# Exploring substitutions in a minibinder against a UspA domain

The target is a UspA domain-containing protein from Chytriomycetaceae.

Target sequence: MEGVATTVFEELTQYFDANDWKKDPVHGRIIAVGLDSSEESTKAFYWAITNFITVADPEKIQNKLVLLTCIPENSSAGNSARLHGFLKSQLEKARLSIGHSVPLRAILLRGDPRDKICDAVEALNADVLVVGTRGYGAVKRAMLGSVSDYLSKNSHCPCLIVK

Starting binder: MEFTSFDELYDRAGVVIGVERFGDNRAYVFELDDGQLVMVSSPSDDFDATIRELPSPTLVDAIQELMDLSRRQR

The two are predicted to dock like this:
Amino acid sequence: MEGVATTVFEELTQYFDANDWKKDPVHGRIIAVGLDSSEESTKAFYWAITNFITVADPEKIQNKLVLLTCIPENSSAGNSARLHGFLKSQLEKARLSIGHSVPLRAILLRGDPRDKICDAVEALNADVLVVGTRGYGAVKRAMLGSVSDYLSKNSHCPCLIVK
Amino acid sequence: MEFTSFDELYDRAGVVIGVERFGDNRAYVFELDDGQLVMVSSPSDDFDATIRELPSPTLVDAIQELMDLSRRQR
């Protein structure tokens, strides 16, 4: 039996309604945020919440939030556990910030962040991907990390880079 | 206003840079440090860009328009 190669992921959330996650013009936008425990990705996380989620407008359809964290291939068990715990903590912080009525998912990916985040964004039909300028061990001499640069150029939806 | 590379664009951008593909082109929407909103449209991989100022009142509005354009193409 042959199957299509897919992103292997673990979801840390319950979502309210599968129909909330359909992509169509009458449903709210799906806002994806890439998280990797860096200060830069945390800035991107709060920026997305502030600007796409918590700006209340009763005349607008509710947006949805997806948090994506990728455990790099060959990570130690300790680093894997650390990133798992980080995503869980950010999920709890997101819920406190946006309340319980906002559809929210937290998804753990494994592999090359460049490939896996792009795959997840496409599979989720995200309307925008929000990331920080650096993360995933980016070298400090570069203004833009190689993962963030790749995502901005290769994502199937618009990509926002928060400084 | 003039940019010669994507590295220069990333350096000059304020808080957010938005990127979207339109066929063989990419559209970049960003806010400069003086609050001016600009759009750069460039062929893929080449920085031969058309730069124009956006009439949108905020960066968020401009990005929402970009998302809507992307939805229509997908």
């Amino acid at each position: 039996m042959e199957g299509v190669a897919t992103t292997v992921f673990e979801e840390l959330t319950q979502y309210f309604d599968a129909n909330d996650w359909k992509k169509d013009p009458v449903h709210g936008r799906i806002i994806a945020v890439g998280l990797d425990s860096s200060e830069e990705s945390t800035k991107a996380f709060y920026w997305a919440i502030t600007n796409f989620i918590t700006v209340a407008d009763p005349e607008k359809i509710q947006n949805k939030l997806v948090l994506l964290t990728c455990i790099p291939e060959n990570s130690s068990a300790g680093n894997s556990a650390r990133l798992h715990g980080f995503l869980k903590s950010q999920l709890e912080k997101a819920r406190l910030s946006i309340g319980h009525s906002v559809p929210l998912r937290a998804i753990l990916l494994r592999g090359d962040p460049r490939d896996k985040i792009c795959d997840a964004v496409e599979a989720l039909n995200a309307d925008v991907l929000v990331v920080g300028t650096r993360g995933y061990g980016a070298v400090k001499r570069a203004m833009l990390g190689s993962v963030s640069d790749y995502l901005s150029k290769n994502s199937h939806c618009p990509c926002l880079i928060v400084k | 206003m003039e940019f010669t590379s994507f590295d220069e664009l990333y350096d000059r951008a304020g808080v957010v840079i938005g990127v979207e593909r339109f066929g063989d082109n990419r559209a970049y929407v960003f806010e400069l440090d003086d609050g001016q909103l600009v759009m750069v449209s460039s062929p893929s991989d080449d920085f031969d860009a058309t730069i124009r100022e956006l009439p949108s009142p905020t960066l968020v509005d401009a990005i929402q328009e970009l998302m809507d354009l992307s939805r229509r193409q997908r």

All structures and binding changes described here are computed, not measured.

## 1. R21H

R21H, in the binder's first strand, leaves predicted binding about the same. Arg21 only grazes the target's Lys153 and Asn154, whereas histidine rests against Lys153 and hydrogen-bonds to the backbone of Ser152 and Lys153. Meanwhile, binder Arg26 loses its own bond to Lys153 and binder Val16 leaves target Leu160, so gains and losses may cancel. The starting binder remains the best design so far.

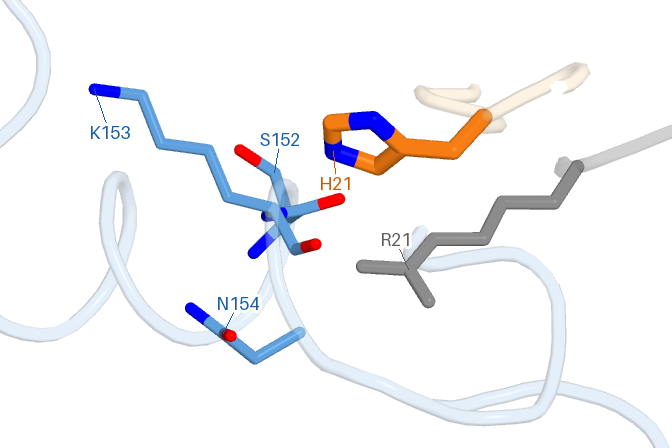
R21H near target Ser152, Lys153 and Asn154, with the old side chain gray, the new one orange and target residues blue. Dashes in these pictures mark polar contacts in a single prediction; some don't hold up in repeat predictions, and the text doesn't count them.

## 2. L59S

L59S, in the binder's second helix, is predicted to impair binding. Leu59 has only marginal contact with target Trp47, and the serine variant cannot be placed reliably. So little contact hardly explains the result; leucine may instead support the binder's own fold.

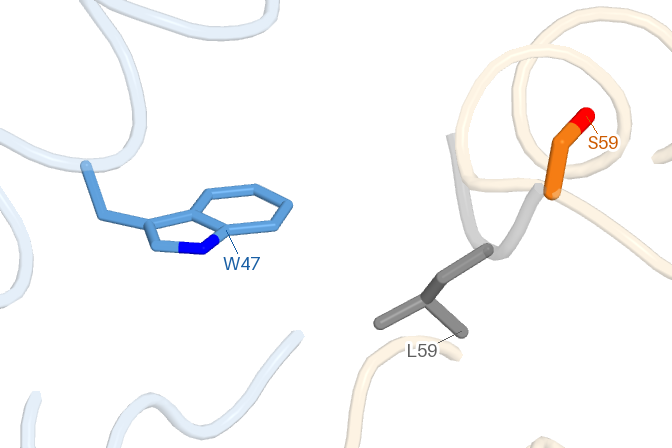
L59S near target Trp47, with the variant overlaid on the earlier pose.

## 3. M67A

The calculation disfavors M67A, also in the second helix. The long, flexible Met67 lies against target Arg29, Phe52, Asp127 and Val128. The variant's binding position is uncertain, but alanine's methyl group is probably too small to fill this space.

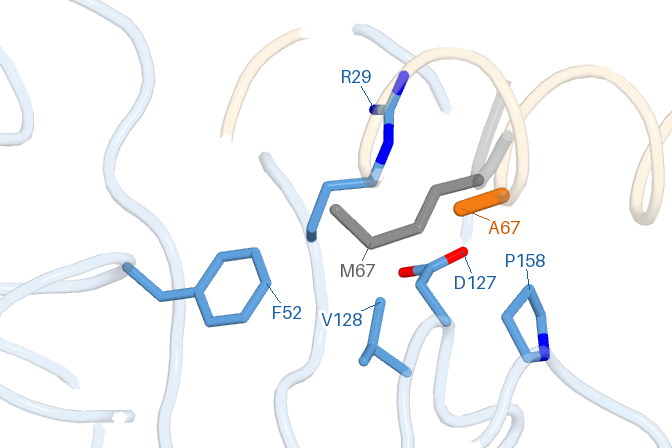
M67A among target Arg29, Phe52, Asp127 and Val128.

## 4. R74E

R74E, at the binder's C-terminus, ranks lower. Arg74 forms a salt bridge with target Asp127 and a hydrogen bond to the Ala126 backbone, though it also sits near the positive Lys23. No dependable arrangement emerges with glutamate, which might suit Lys23 but could replace neither bond.

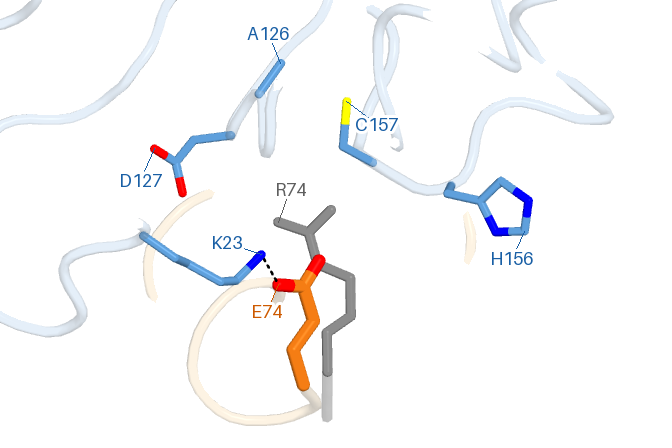
R74E near target Lys23, Ala126 and Asp127.

## 5. Y10L

Y10L, in the binder's first helix, makes little difference to the ranking and is not kept. Tyr10 contacts target Leu144 and Ile161 and hydrogen-bonds to Ser152. Of these, leucine retains only Leu144, along with the backbone bond to target Lys163. Binder Asp11 also leaves target Met143, and binder Val15 loses its backbone bond to Lys163. These contacts appear dispensable here.

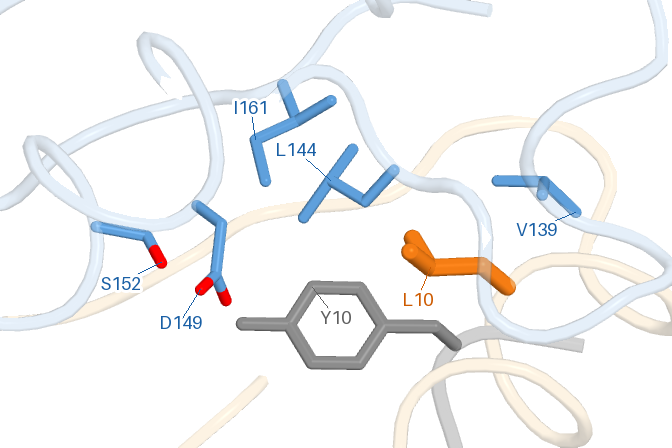
Y10L near target Leu144, Ser152 and Ile161.

## 6. D68K

D68K is predicted to destabilize the complex. Asp68, on the binder's second helix, forms a salt bridge with target Arg29. The variant's placement is unresolved, but lysine would presumably turn that attraction into repulsion.

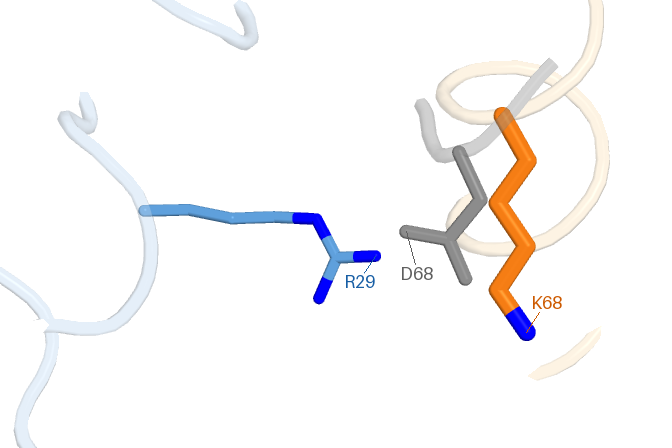
D68K beside target Arg29.

## 7. R74M

R74M, at the binder's tail, is predicted to diminish binding. Methionine is long but uncharged, and again no reliable complex emerges. Both replacements at this position remove arginine's charged, hydrogen-bonding tip, suggesting that its bonds to target Asp127 and Ala126 outweigh any repulsion from Lys23.

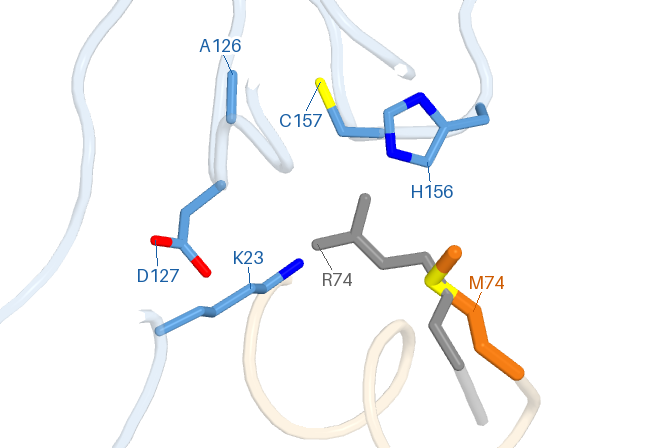
R74M near target Lys23, Ala126 and Asp127.

## 8. R21L

With R21L, the calculation shows no clear preference, so Arg21 stays. Leucine makes no persistent target contact. Along the binder's strand and preceding loop, contacts shuffle: Gly14 replaces Val15 in bonding to target Lys163, Val15 meets Leu160, and Val16 leaves Trp47 while gaining a backbone bond to Ile161. Binder Asp11 also loses target Met143. Three quite different side chains rank alike at position 21, so it seems to contribute little.

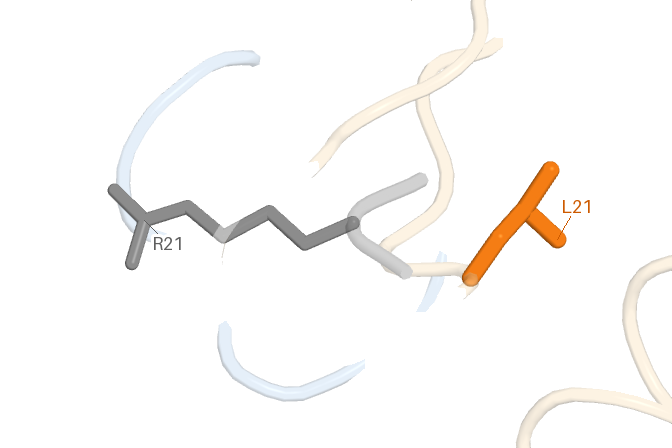
R21L, with the old binder overlaid on the new pose and no target residue close enough to draw.

## 9. R26S

R26S, in the binder's second strand, ranks below the best design so far. Arg26 lies along target Lys153 and hydrogen-bonds to its backbone. How the variant would sit is unclear, but serine is probably too short for either interaction.

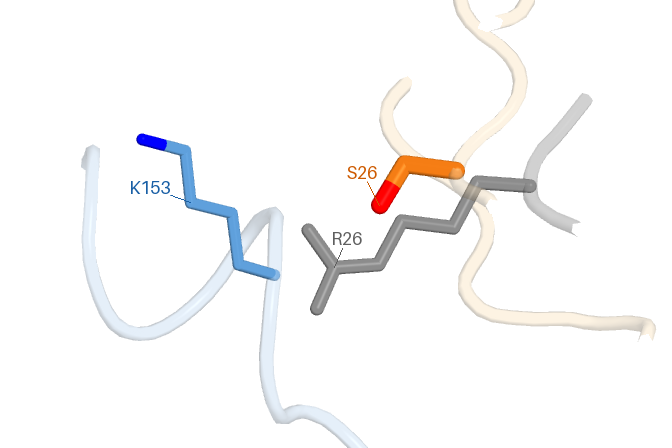
R26S beside target Lys153.

## 10. R26D

R26D is predicted to impair binding, and it too yields no trustworthy arrangement. Aspartate might seem a natural partner for target Lys153, but arginine engages that residue through packing and a backbone bond. Serine and aspartate both lack its reach, which may matter more here than opposite charges.

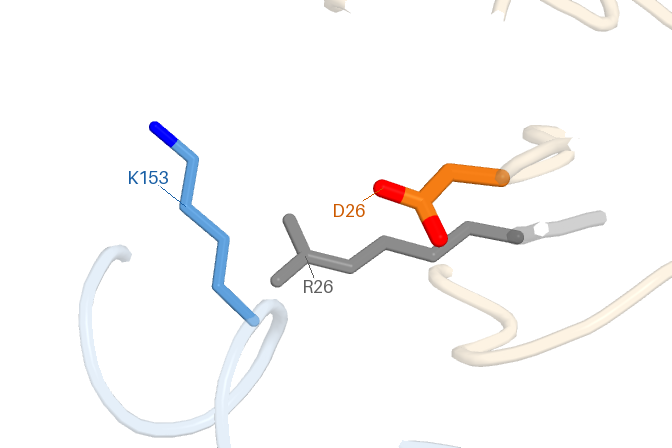
R26D beside target Lys153.

## 11. V19R

V19R, in the binder's first strand, is disfavored by the calculation. Val19 nestles against target Ser152 while its backbone pairs with Cys159. The variant has no well-defined placement. Compact, branched valine suits a strand, whereas a long, charged arginine may crowd the pairing.

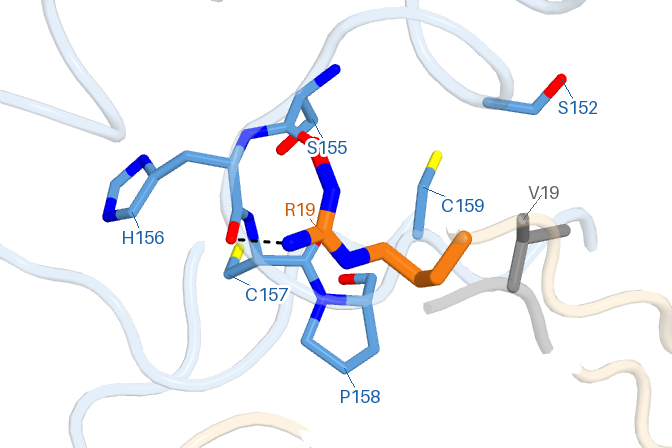
V19R near target Ser152, Pro158 and Cys159.

## 12. S70T

S70T is predicted to diminish binding. Ser70, on the binder's second helix, touches target Pro158, and the threonine variant cannot be positioned with confidence. Threonine adds just one methyl group, but the space may be tight, and its branching is less suited to a helix.

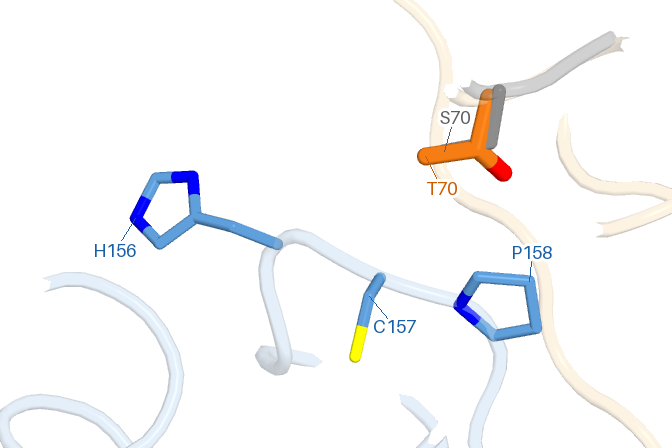
S70T near target His156, Cys157 and Pro158.

## 13. V60A

V60A ranks lower. Val60, early in the binder's second helix, fits against Asn51 and Phe52 on a target helix. The variant's contacts are uncertain, but trimming valine to alanine likely gives up nonpolar packing against the aromatic ring.

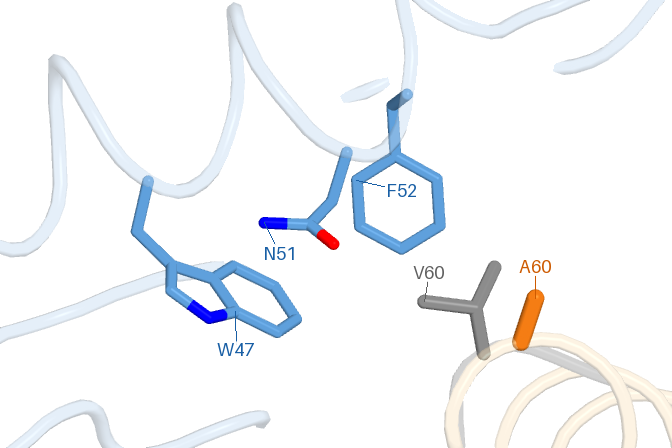
V60A near target Trp47, Asn51 and Phe52.

## 14. Q64E

Q64E, in the binder's second helix, is predicted to improve binding. Glutamine and glutamate both rest against target Arg29, and the only contact change is that binder Arg71 loses a hydrogen bond to the backbone of target Gly28. A plausible explanation is electrostatic: glutamate keeps nearly the same shape while adding negative charge beside the arginine. This variant becomes the best design so far.

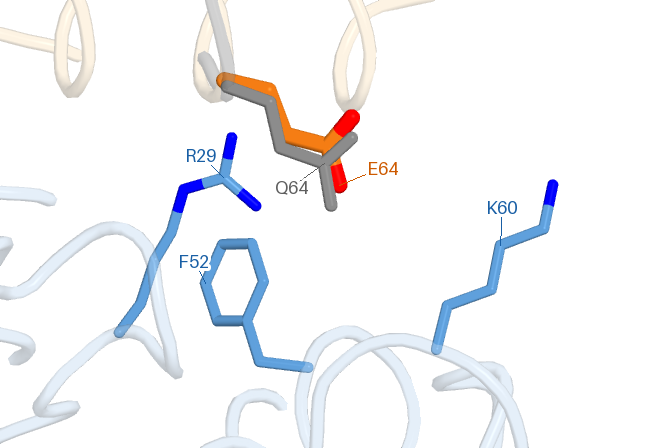
Q64E near target Arg29, Phe52 and Lys60.

## 15. D11A

Added to Q64E, D11A in the binder's first helix is predicted to boost binding greatly. Asp11 makes a backbone hydrogen bond to target Lys163, which alanine scarcely touches. The gains lie nearby: binder Phe6 now meets target Leu144, while binder Tyr10 moves off Leu144 to contact Thr133 and hydrogen-bond to the Met143 backbone. Farther away, binder Arg74 loses a hydrogen bond to target Asn125.

Alanine favors helices and carries no charge, so it may let this helix settle better against the target's nonpolar loop residues. The best design so far now carries both substitutions.

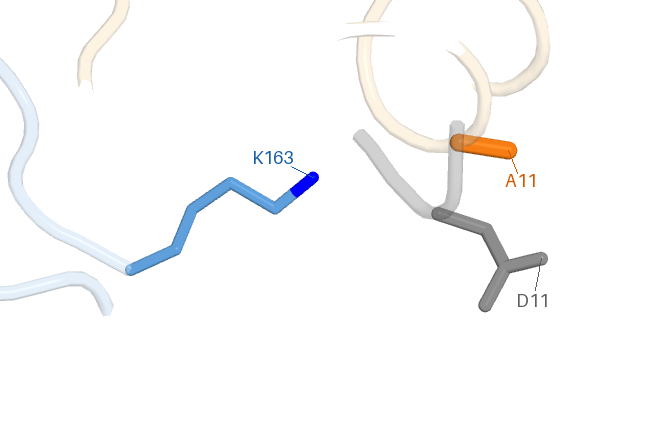
D11A near target Lys163.

## 16. V15I

V15I, in the loop before the binder's first strand, ranks far below the design with Q64E and D11A. Both valine and isoleucine make a backbone hydrogen bond with target Lys163, but the binder's first helix shifts its contacts. Phe6 loses target Leu144, Asp7 loses Met143, and Tyr10 leaves Thr133 and returns to Leu144. The extra methyl group may disturb the arrangement that appeared with D11A, so Val15 is retained.

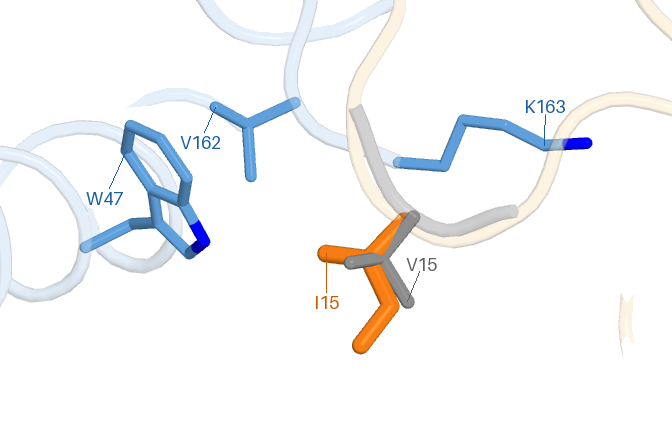
V15I near target Trp47, Val162 and Lys163.

## The final design

The best design overall combines Q64E and D11A and ranks far above the starting binder. Its interface is predicted with confidence and includes a salt bridge between binder Glu64 and target Arg29.

Final binder: MEFTSFDELYARAGVVIGVERFGDNRAYVFELDDGQLVMVSSPSDDFDATIRELPSPTLVDAIEELMDLSRRQR

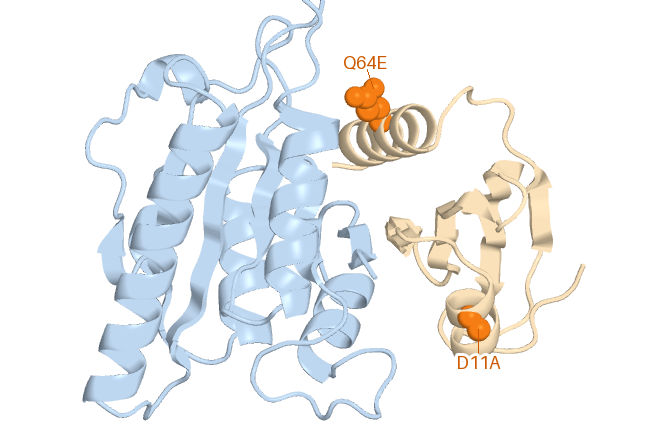
The final complex, with the target pale blue, the binder pale orange and the side chains changed by D11A and Q64E as orange spheres.

## What this target wants from a binder

The predictions favor a binder that pairs with the target's last strand. Binder Val15, Ile17 and Val19 make backbone bonds to target Lys163, Ile161 and Cys159, respectively. Valine is preferred to isoleucine at position 15 and to arginine at 19.

Along the binder's second helix, the calculation favors nonpolar bulk at Val60 and Met67, both against target Phe52, as well as at Leu59 and a small serine facing target Pro158 at position 70. Acidic residues at 64 and 68 complement target Arg29. Arginine is preferred at 74, beside target Asp127, and at 26, where it reaches target Lys153.

In the binder's first helix, alanine at 11 is strongly favored, apparently by helping Phe6 and Tyr10 engage target Leu144, Met143 and Thr133. Position 21 tolerates histidine or leucine, and position 10 tolerates leucine, though that is tested only in the starting binder.

The predictions argue against shrinking positions 26, 59, 60 or 67, enlarging positions 15, 19 or 70, reversing the charge at 68, or removing the positive charge at 74.